# Fitting a nanobody to the helices of LytS

A tyrosine, with its broad ring and hydrogen-bonding tip, sits on a helix of our target, one turn from a second tyrosine. Around the pair lie small, polar and acidic side chains. The protein is LytS, a signal transduction histidine kinase from Clostridium beijerinckii, and the sequence here may cover just one domain.

The target: MGSSHHHHHHSQGSMLNNMLITNEIKQHVDSSLDNFNQYILNGTPSKKESYNNEVILAKQKIGNLKKNSDDVNQYILRDLDNTLDSYIESSKNTISAYENKEGYVFYYDDFVAAKNIASYCDAYASTLMQNFLEANSIAYKELNRNSS

The starting binder, a 126-residue nanobody: QVQLQESGGGLVQAGGSLRLSCAASGNISNIFNSGWYRQAPGKERELVASITVLDTTNYADSVKGRFTISRDNAKNTVYLQMNSLKPEDTAVYYCAASDYVNPYTERLNEDDVRYWGQGTQVTVSS

Residues are numbered sequentially along each chain, without an antibody numbering scheme. The structures, and every verdict on whether binding rises, falls or holds, come from computation rather than measurement. Each round alters the template, meaning the best design so far, and is compared with it.

## CDR1 along the tyrosine-bearing helix

The first round makes the change F32M in the binder's CDR1 loop. The starting design cannot be placed reliably on the target, so F32 has no contacts to describe. The variant ranks far higher and becomes the template. M32 rests against target A123 and Y124, and its slim, flexible chain probably fits where a rigid ring does not.

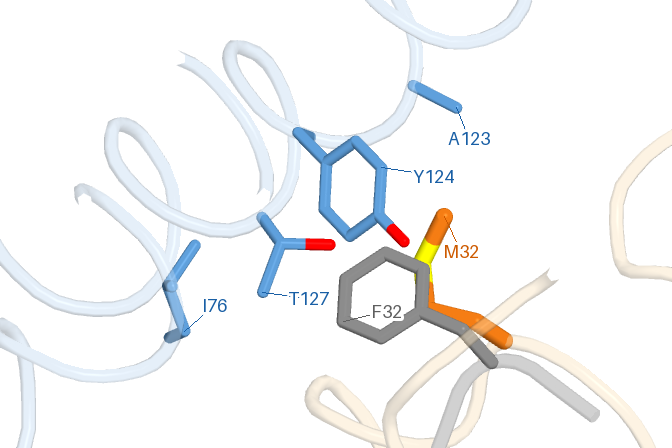
F32M beside target I76, A123, Y124 and T127, with the old side chain gray, the new one orange and the target's residues blue. In every panel, a dashed line is a polar contact in that particular model; the text goes by what most predictions agree on, which may be fewer bonds.

Next is S29F. The binder's S29 hydrogen-bonds to target T127 through its backbone, lies against Q130 and also hydrogen-bonds to N131. Phenylalanine is predicted to weaken binding greatly. No dependable pose remains, perhaps because the backbone runs too close to the helix to leave room for a ring.

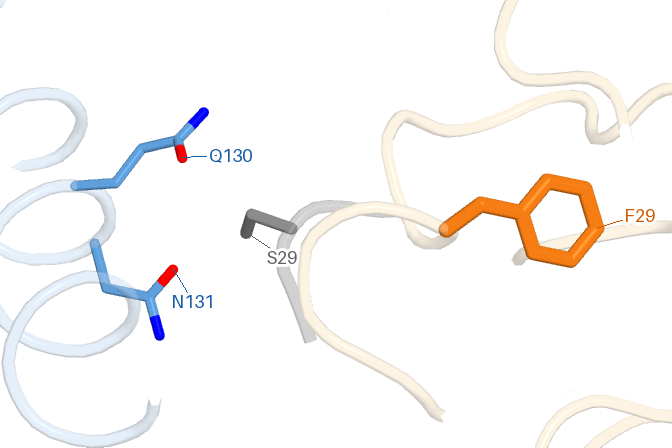
S29F laid onto the template's pose, near target Q130 and N131.

S29A takes the same serine, with its links to target T127, Q130 and N131, and removes its hydroxyl. This change is predicted to be helpful and joins the template. A29 keeps the backbone bond to T127 and the contact with Q130, while giving up the bond to N131. A close fit seems to matter more here than that polar link.

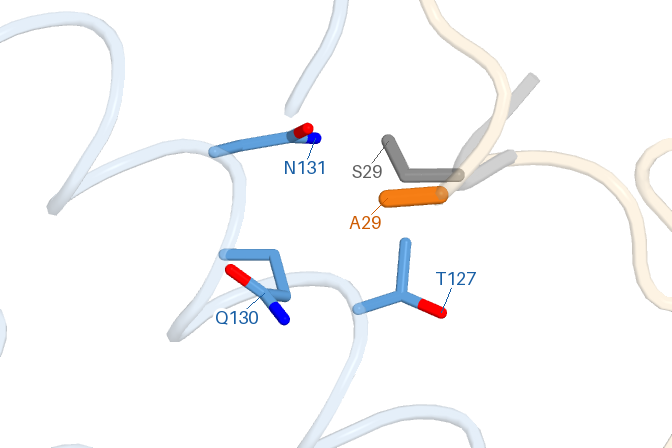
S29A with target T127, Q130 and N131.

## CDR2 and CDR3 around target Y120

In CDR2, the binder's L54 leans on target S119 and Y120. L54I moves the side chain's branch closer to the backbone, and the variant ranks lower. I54 retains both neighbors and adds target N116. Elsewhere, binder M32 reaches target Y120 and binder Y104 bonds to target E89, but binder N30, P103 and Y104 lose contact with target N131, T83 and I117, respectively. The new shape may nudge the whole interface into a poorer fit.

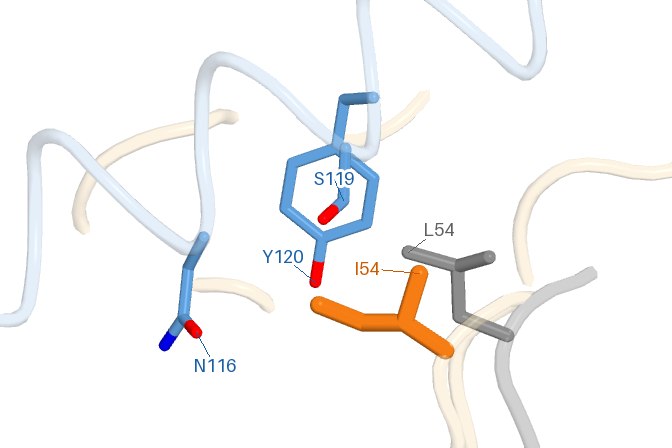
L54I with target N116, S119 and Y120.

L54H offers target S119 and Y120 a polar ring in place of the same leucine. It is predicted to weaken binding. H54 touches both residues and even hydrogen-bonds to S119. Binder D99 picks up target Y75, while binder V101 loses its packing against target Y124. The added bond apparently does not make up for leucine's nonpolar fit.

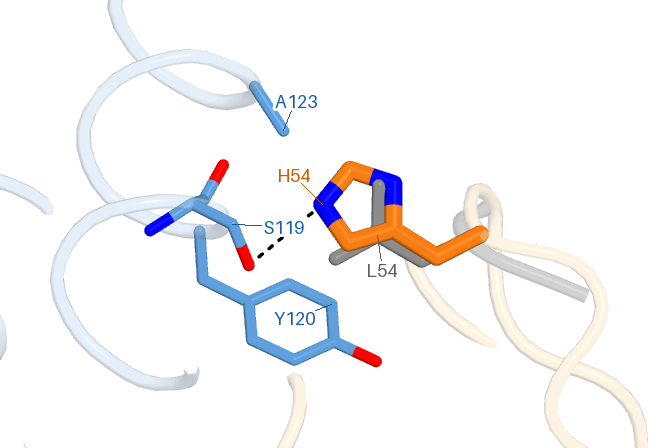
L54H with target S119, Y120 and A123.

Over in CDR3, E106I replaces a glutamate that both lies against target Y120 and hydrogen-bonds to it. The design ranks far lower and has no reliable placement. Isoleucine offers nonpolar surface but no partner for the tyrosine's hydroxyl, which is a likely cause.

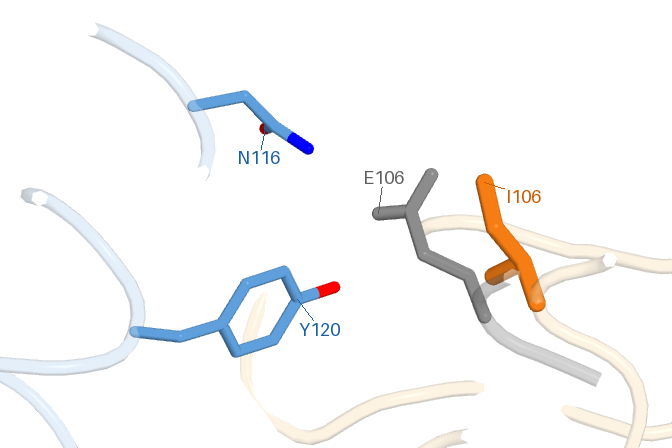
E106I laid onto the template's pose, near target N116 and Y120.

L54P returns to the leucine beside target S119 and Y120. The prediction is that proline is very harmful, and the binder's position becomes uncertain. Proline has a shorter reach and constrains the backbone, so it may both remove packing and bend CDR2.

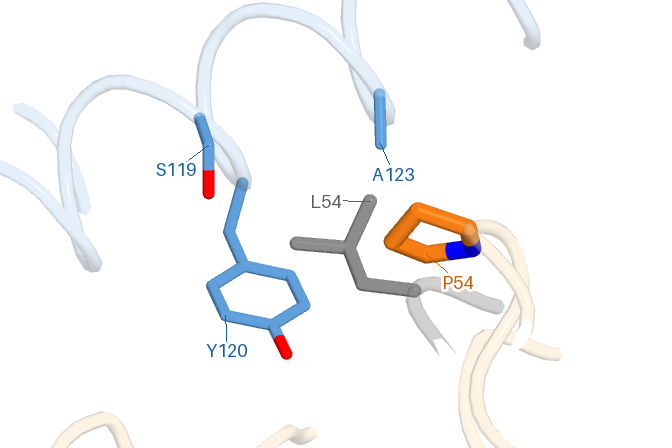
L54P with target S119, Y120 and A123.

## The two ends of the site

Back in CDR1, the binder's N30 hydrogen-bonds to target N131. With N30Y, the design ranks far lower. The tyrosine lies against target V72 and I76 instead. In CDR3, binder Y104 gains a bond to target S90, and binder P103 loses target T83. Accommodating the large ring may shift how the binder sits, though these contacts do not explain so large a drop.

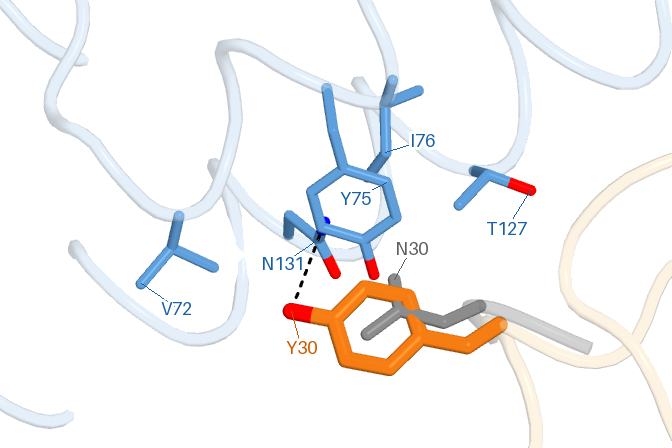
N30Y with target V72, Y75, I76, T127 and N131.

N30L+Y104R alters two loops at once. Binder N30 has its bond to target N131, and binder Y104 rests on target S86 and I117. Together the changes are predicted to strengthen binding, and both enter the template.

L30 only grazes target I76, T127 and N131. R104 keeps the I117 contact, forms a salt bridge with target E89, and hydrogen-bonds to S90 and the backbone of S86. Binder N27 now bonds to target N131, and binder P103 meets target Y120. Arginine's long stem and charged tip look well suited to this polar, acidic patch, but the gain belongs to the pair, since neither change is tried alone.

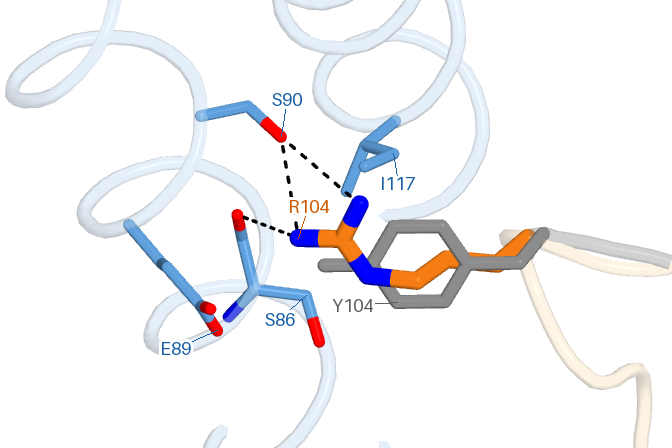
Y104R with target S86, E89, S90 and I117.

## CDR1 beside target T127 and Q130

The binder's A29 touches target Q130 and bonds through its backbone to T127. A29F tries a ring here in the updated template, and predicted binding weakens sharply. As with S29F, no trustworthy pose emerges, which again suggests a lack of space.

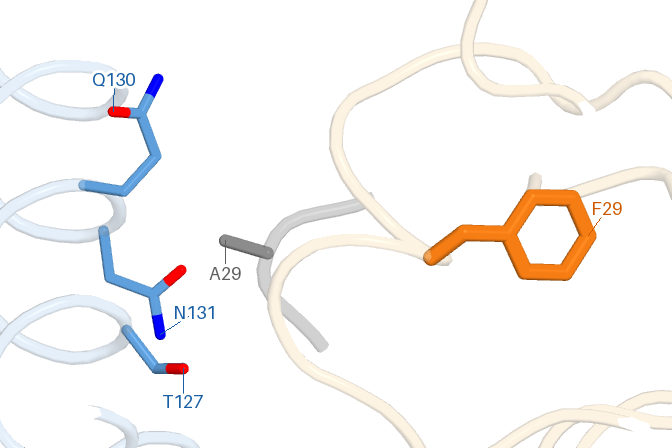
A29F laid onto the template's pose, near target T127, Q130 and N131.

A29M puts a long, flexible chain in that same spot against target T127 and Q130. It ranks far below the template and cannot be placed with confidence. Size, more than stiffness, appears to be the obstacle.

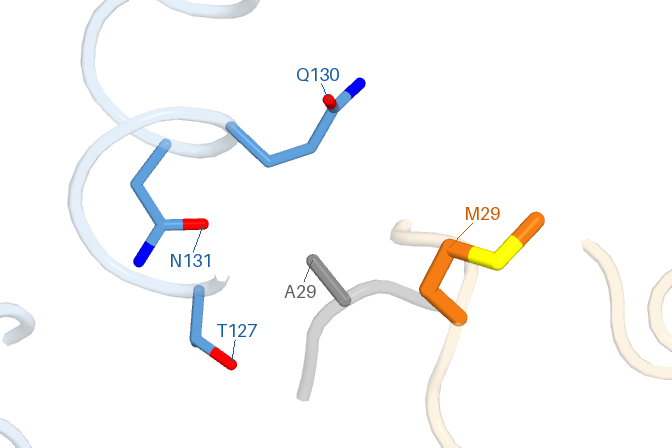
A29M laid onto the template's pose, near target T127, Q130 and N131.

## CDR3 near target D79 and Y124

The binder's Y100 lies against target D79, and Y100R brings a positive charge to that acid. The change is predicted to be very harmful. With the pose unresolved, there is no evidence of a salt bridge. The tyrosine's flat ring may matter more than charge pairing, and the target's neighboring R78 could repel an arginine.

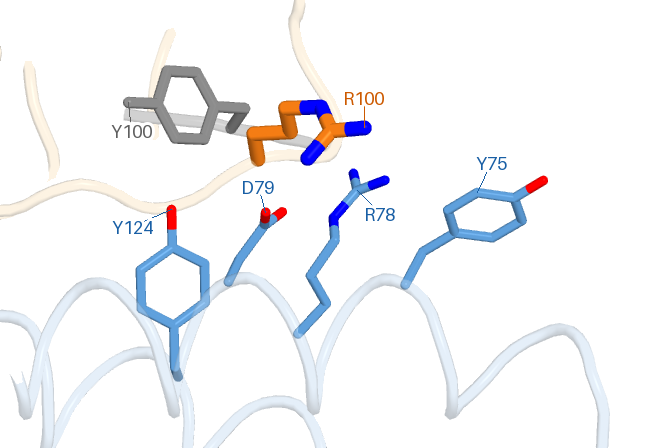
Y100R laid onto the template's pose, near target Y75, R78, D79 and Y124.

L54I+Y100H changes both the leucine on target S119 and Y120 and the tyrosine on target D79. The combination ranks far lower. The binder shifts, leaving I54 against target D109, V112 and A113, and H100 without a consistent partner. Binder R104 gains a salt bridge to target D110 but loses its bond to the S86 backbone, while binder P103 loses target Y120 and binder E106 loses its bond to target N116. L54I alone ranked lower in an earlier template, so the histidine cannot be assigned all the blame.

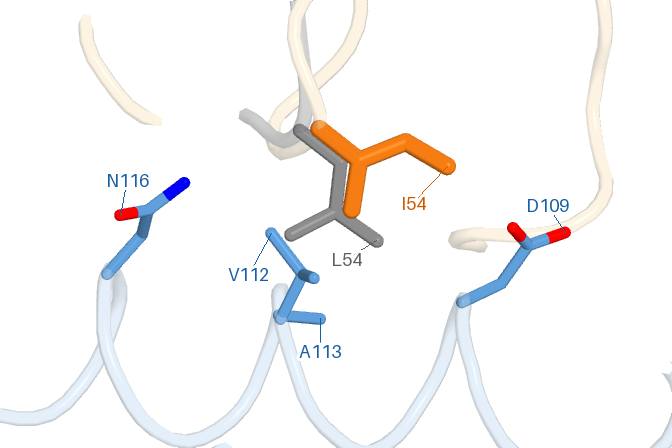
L54I with target D109, V112, A113 and N116, the old binder laid onto the new pose.

Y100L swaps the ring at target D79 for a branched, nonpolar chain. This is predicted to weaken binding severely, and no convincing arrangement is found. Hydrophobicity alone seems insufficient: tyrosine may supply a shape that supports the loop as well as the contact.

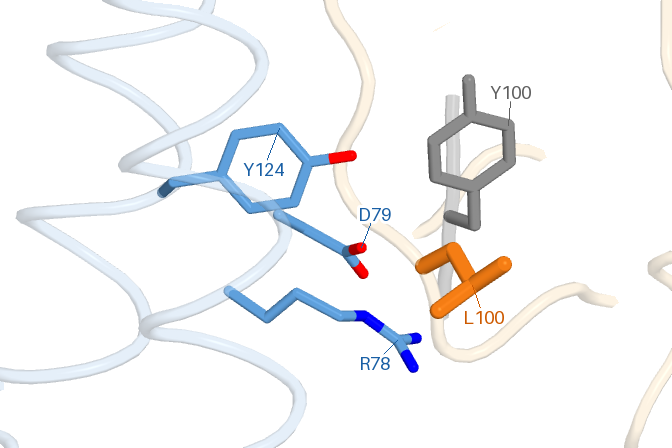
Y100L laid onto the template's pose, near target R78, D79 and Y124.

Next door, the binder's V101 nestles against target Y120 and Y124 and makes a backbone hydrogen bond to Y124. V101D ranks far lower, with no settled pose. Burying a negative charge against the rings, near the target's own D79, is probably costly.

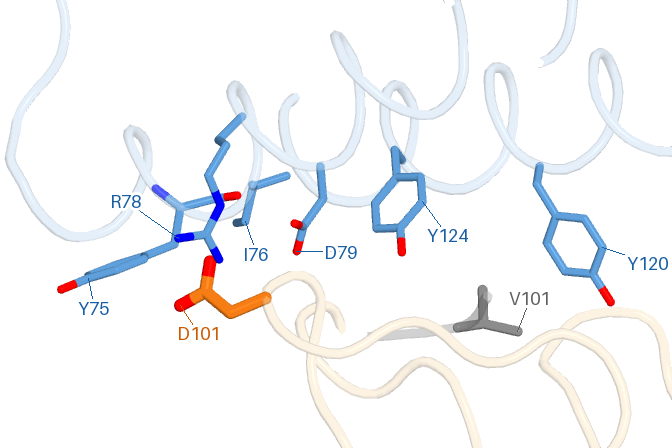
V101D laid onto the template's pose, near target Y75, I76, R78, D79, Y120 and Y124.

## The patches at target A123 and E89

M32I replaces the binder methionine that rests on target A123 and Y124. Isoleucine is predicted to be very harmful, and the complex no longer has a credible pose. Phenylalanine gave no reliable pose here either, so this spot seems to need methionine's unbranched, adaptable shape.

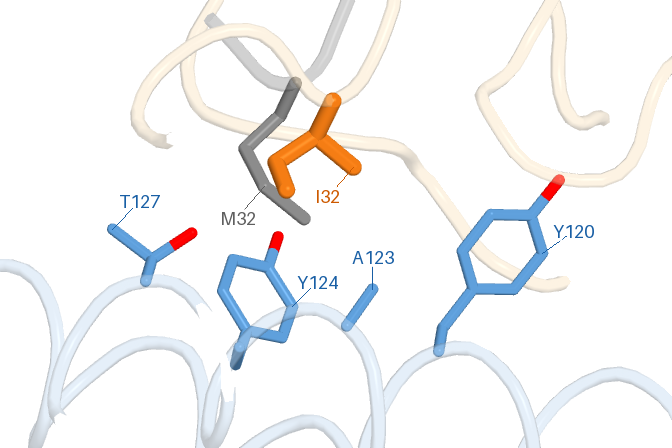
M32I with target Y120, A123, Y124 and T127.

R104Q puts a shorter, neutral side chain in place of the binder arginine that engages target S86, E89, S90 and I117. The variant ranks far lower. Q104 merely brushes S86 and I117, without the salt bridge or hydrogen bonds. Arginine's reach and charge likely both count.

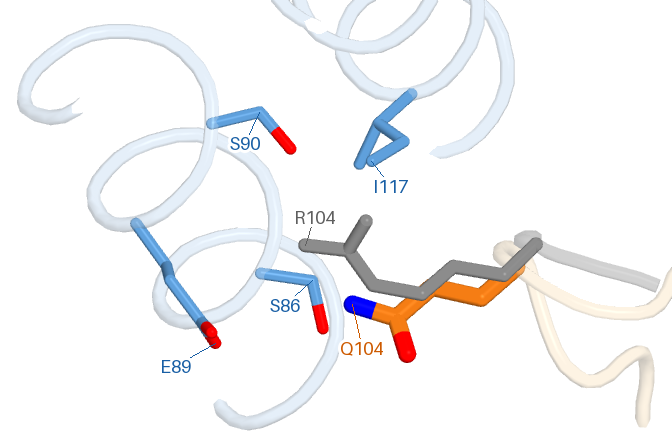
R104Q with target S86, E89, S90 and I117.

## What the LytS surface asks of a binder

The best design carries S29A+N30L+F32M+Y104R. It ranks far higher than the start, though confidence in its predicted interface is only moderate.

Its sequence: QVQLQESGGGLVQAGGSLRLSCAASGNIALIMNSGWYRQAPGKERELVASITVLDTTNYADSVKGRFTISRDNAKNTVYLQMNSLKPEDTAVYYCAASDYVNPRTERLNEDDVRYWGQGTQVTVSS

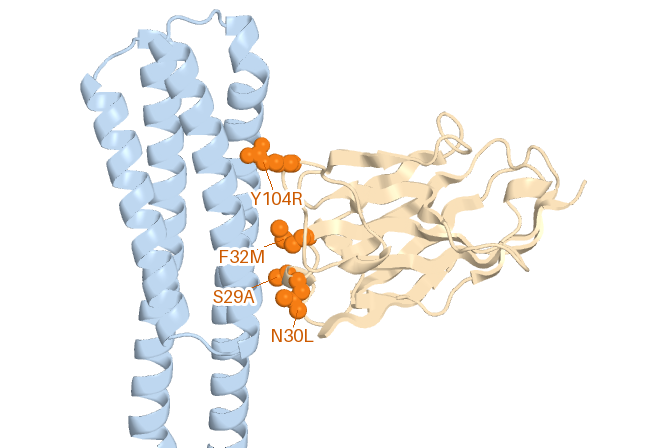
The final complex, with the target pale blue, the binder pale orange and the side chains that differ from the start as orange spheres.

Target Y120 is the hub, touched by binder T52, V53, L54, V101, P103 and E106. Around it, the predictions favor leucine at 54, nonpolar valine at 101, and glutamate at 106, which hydrogen-bonds to both Y120 and target N116. T52, V53 and P103 are never varied, so their preferences are unknown.

In CDR1, the predictions favor flexible methionine at 32 against target A123 and Y124, and a small residue at 29, with alanine ahead of serine. Binder N27, also never varied, bonds to target N131 and E134. Leucine at 30 makes little contact, and its own contribution is unclear. In CDR3, they favor tyrosine at 100 beside target D79 and arginine at 104, reaching target E89 and its neighboring serines.

They argue against bulk at 29, tyrosine at 30, a ring or early branch at 32, and isoleucine, histidine or proline at 54. Arginine or leucine at 100, aspartate at 101, glutamine at 104 and isoleucine at 106 are also best avoided. On this surface, an extra contact or a seemingly matched charge appears to be of little use unless the side chain also fits.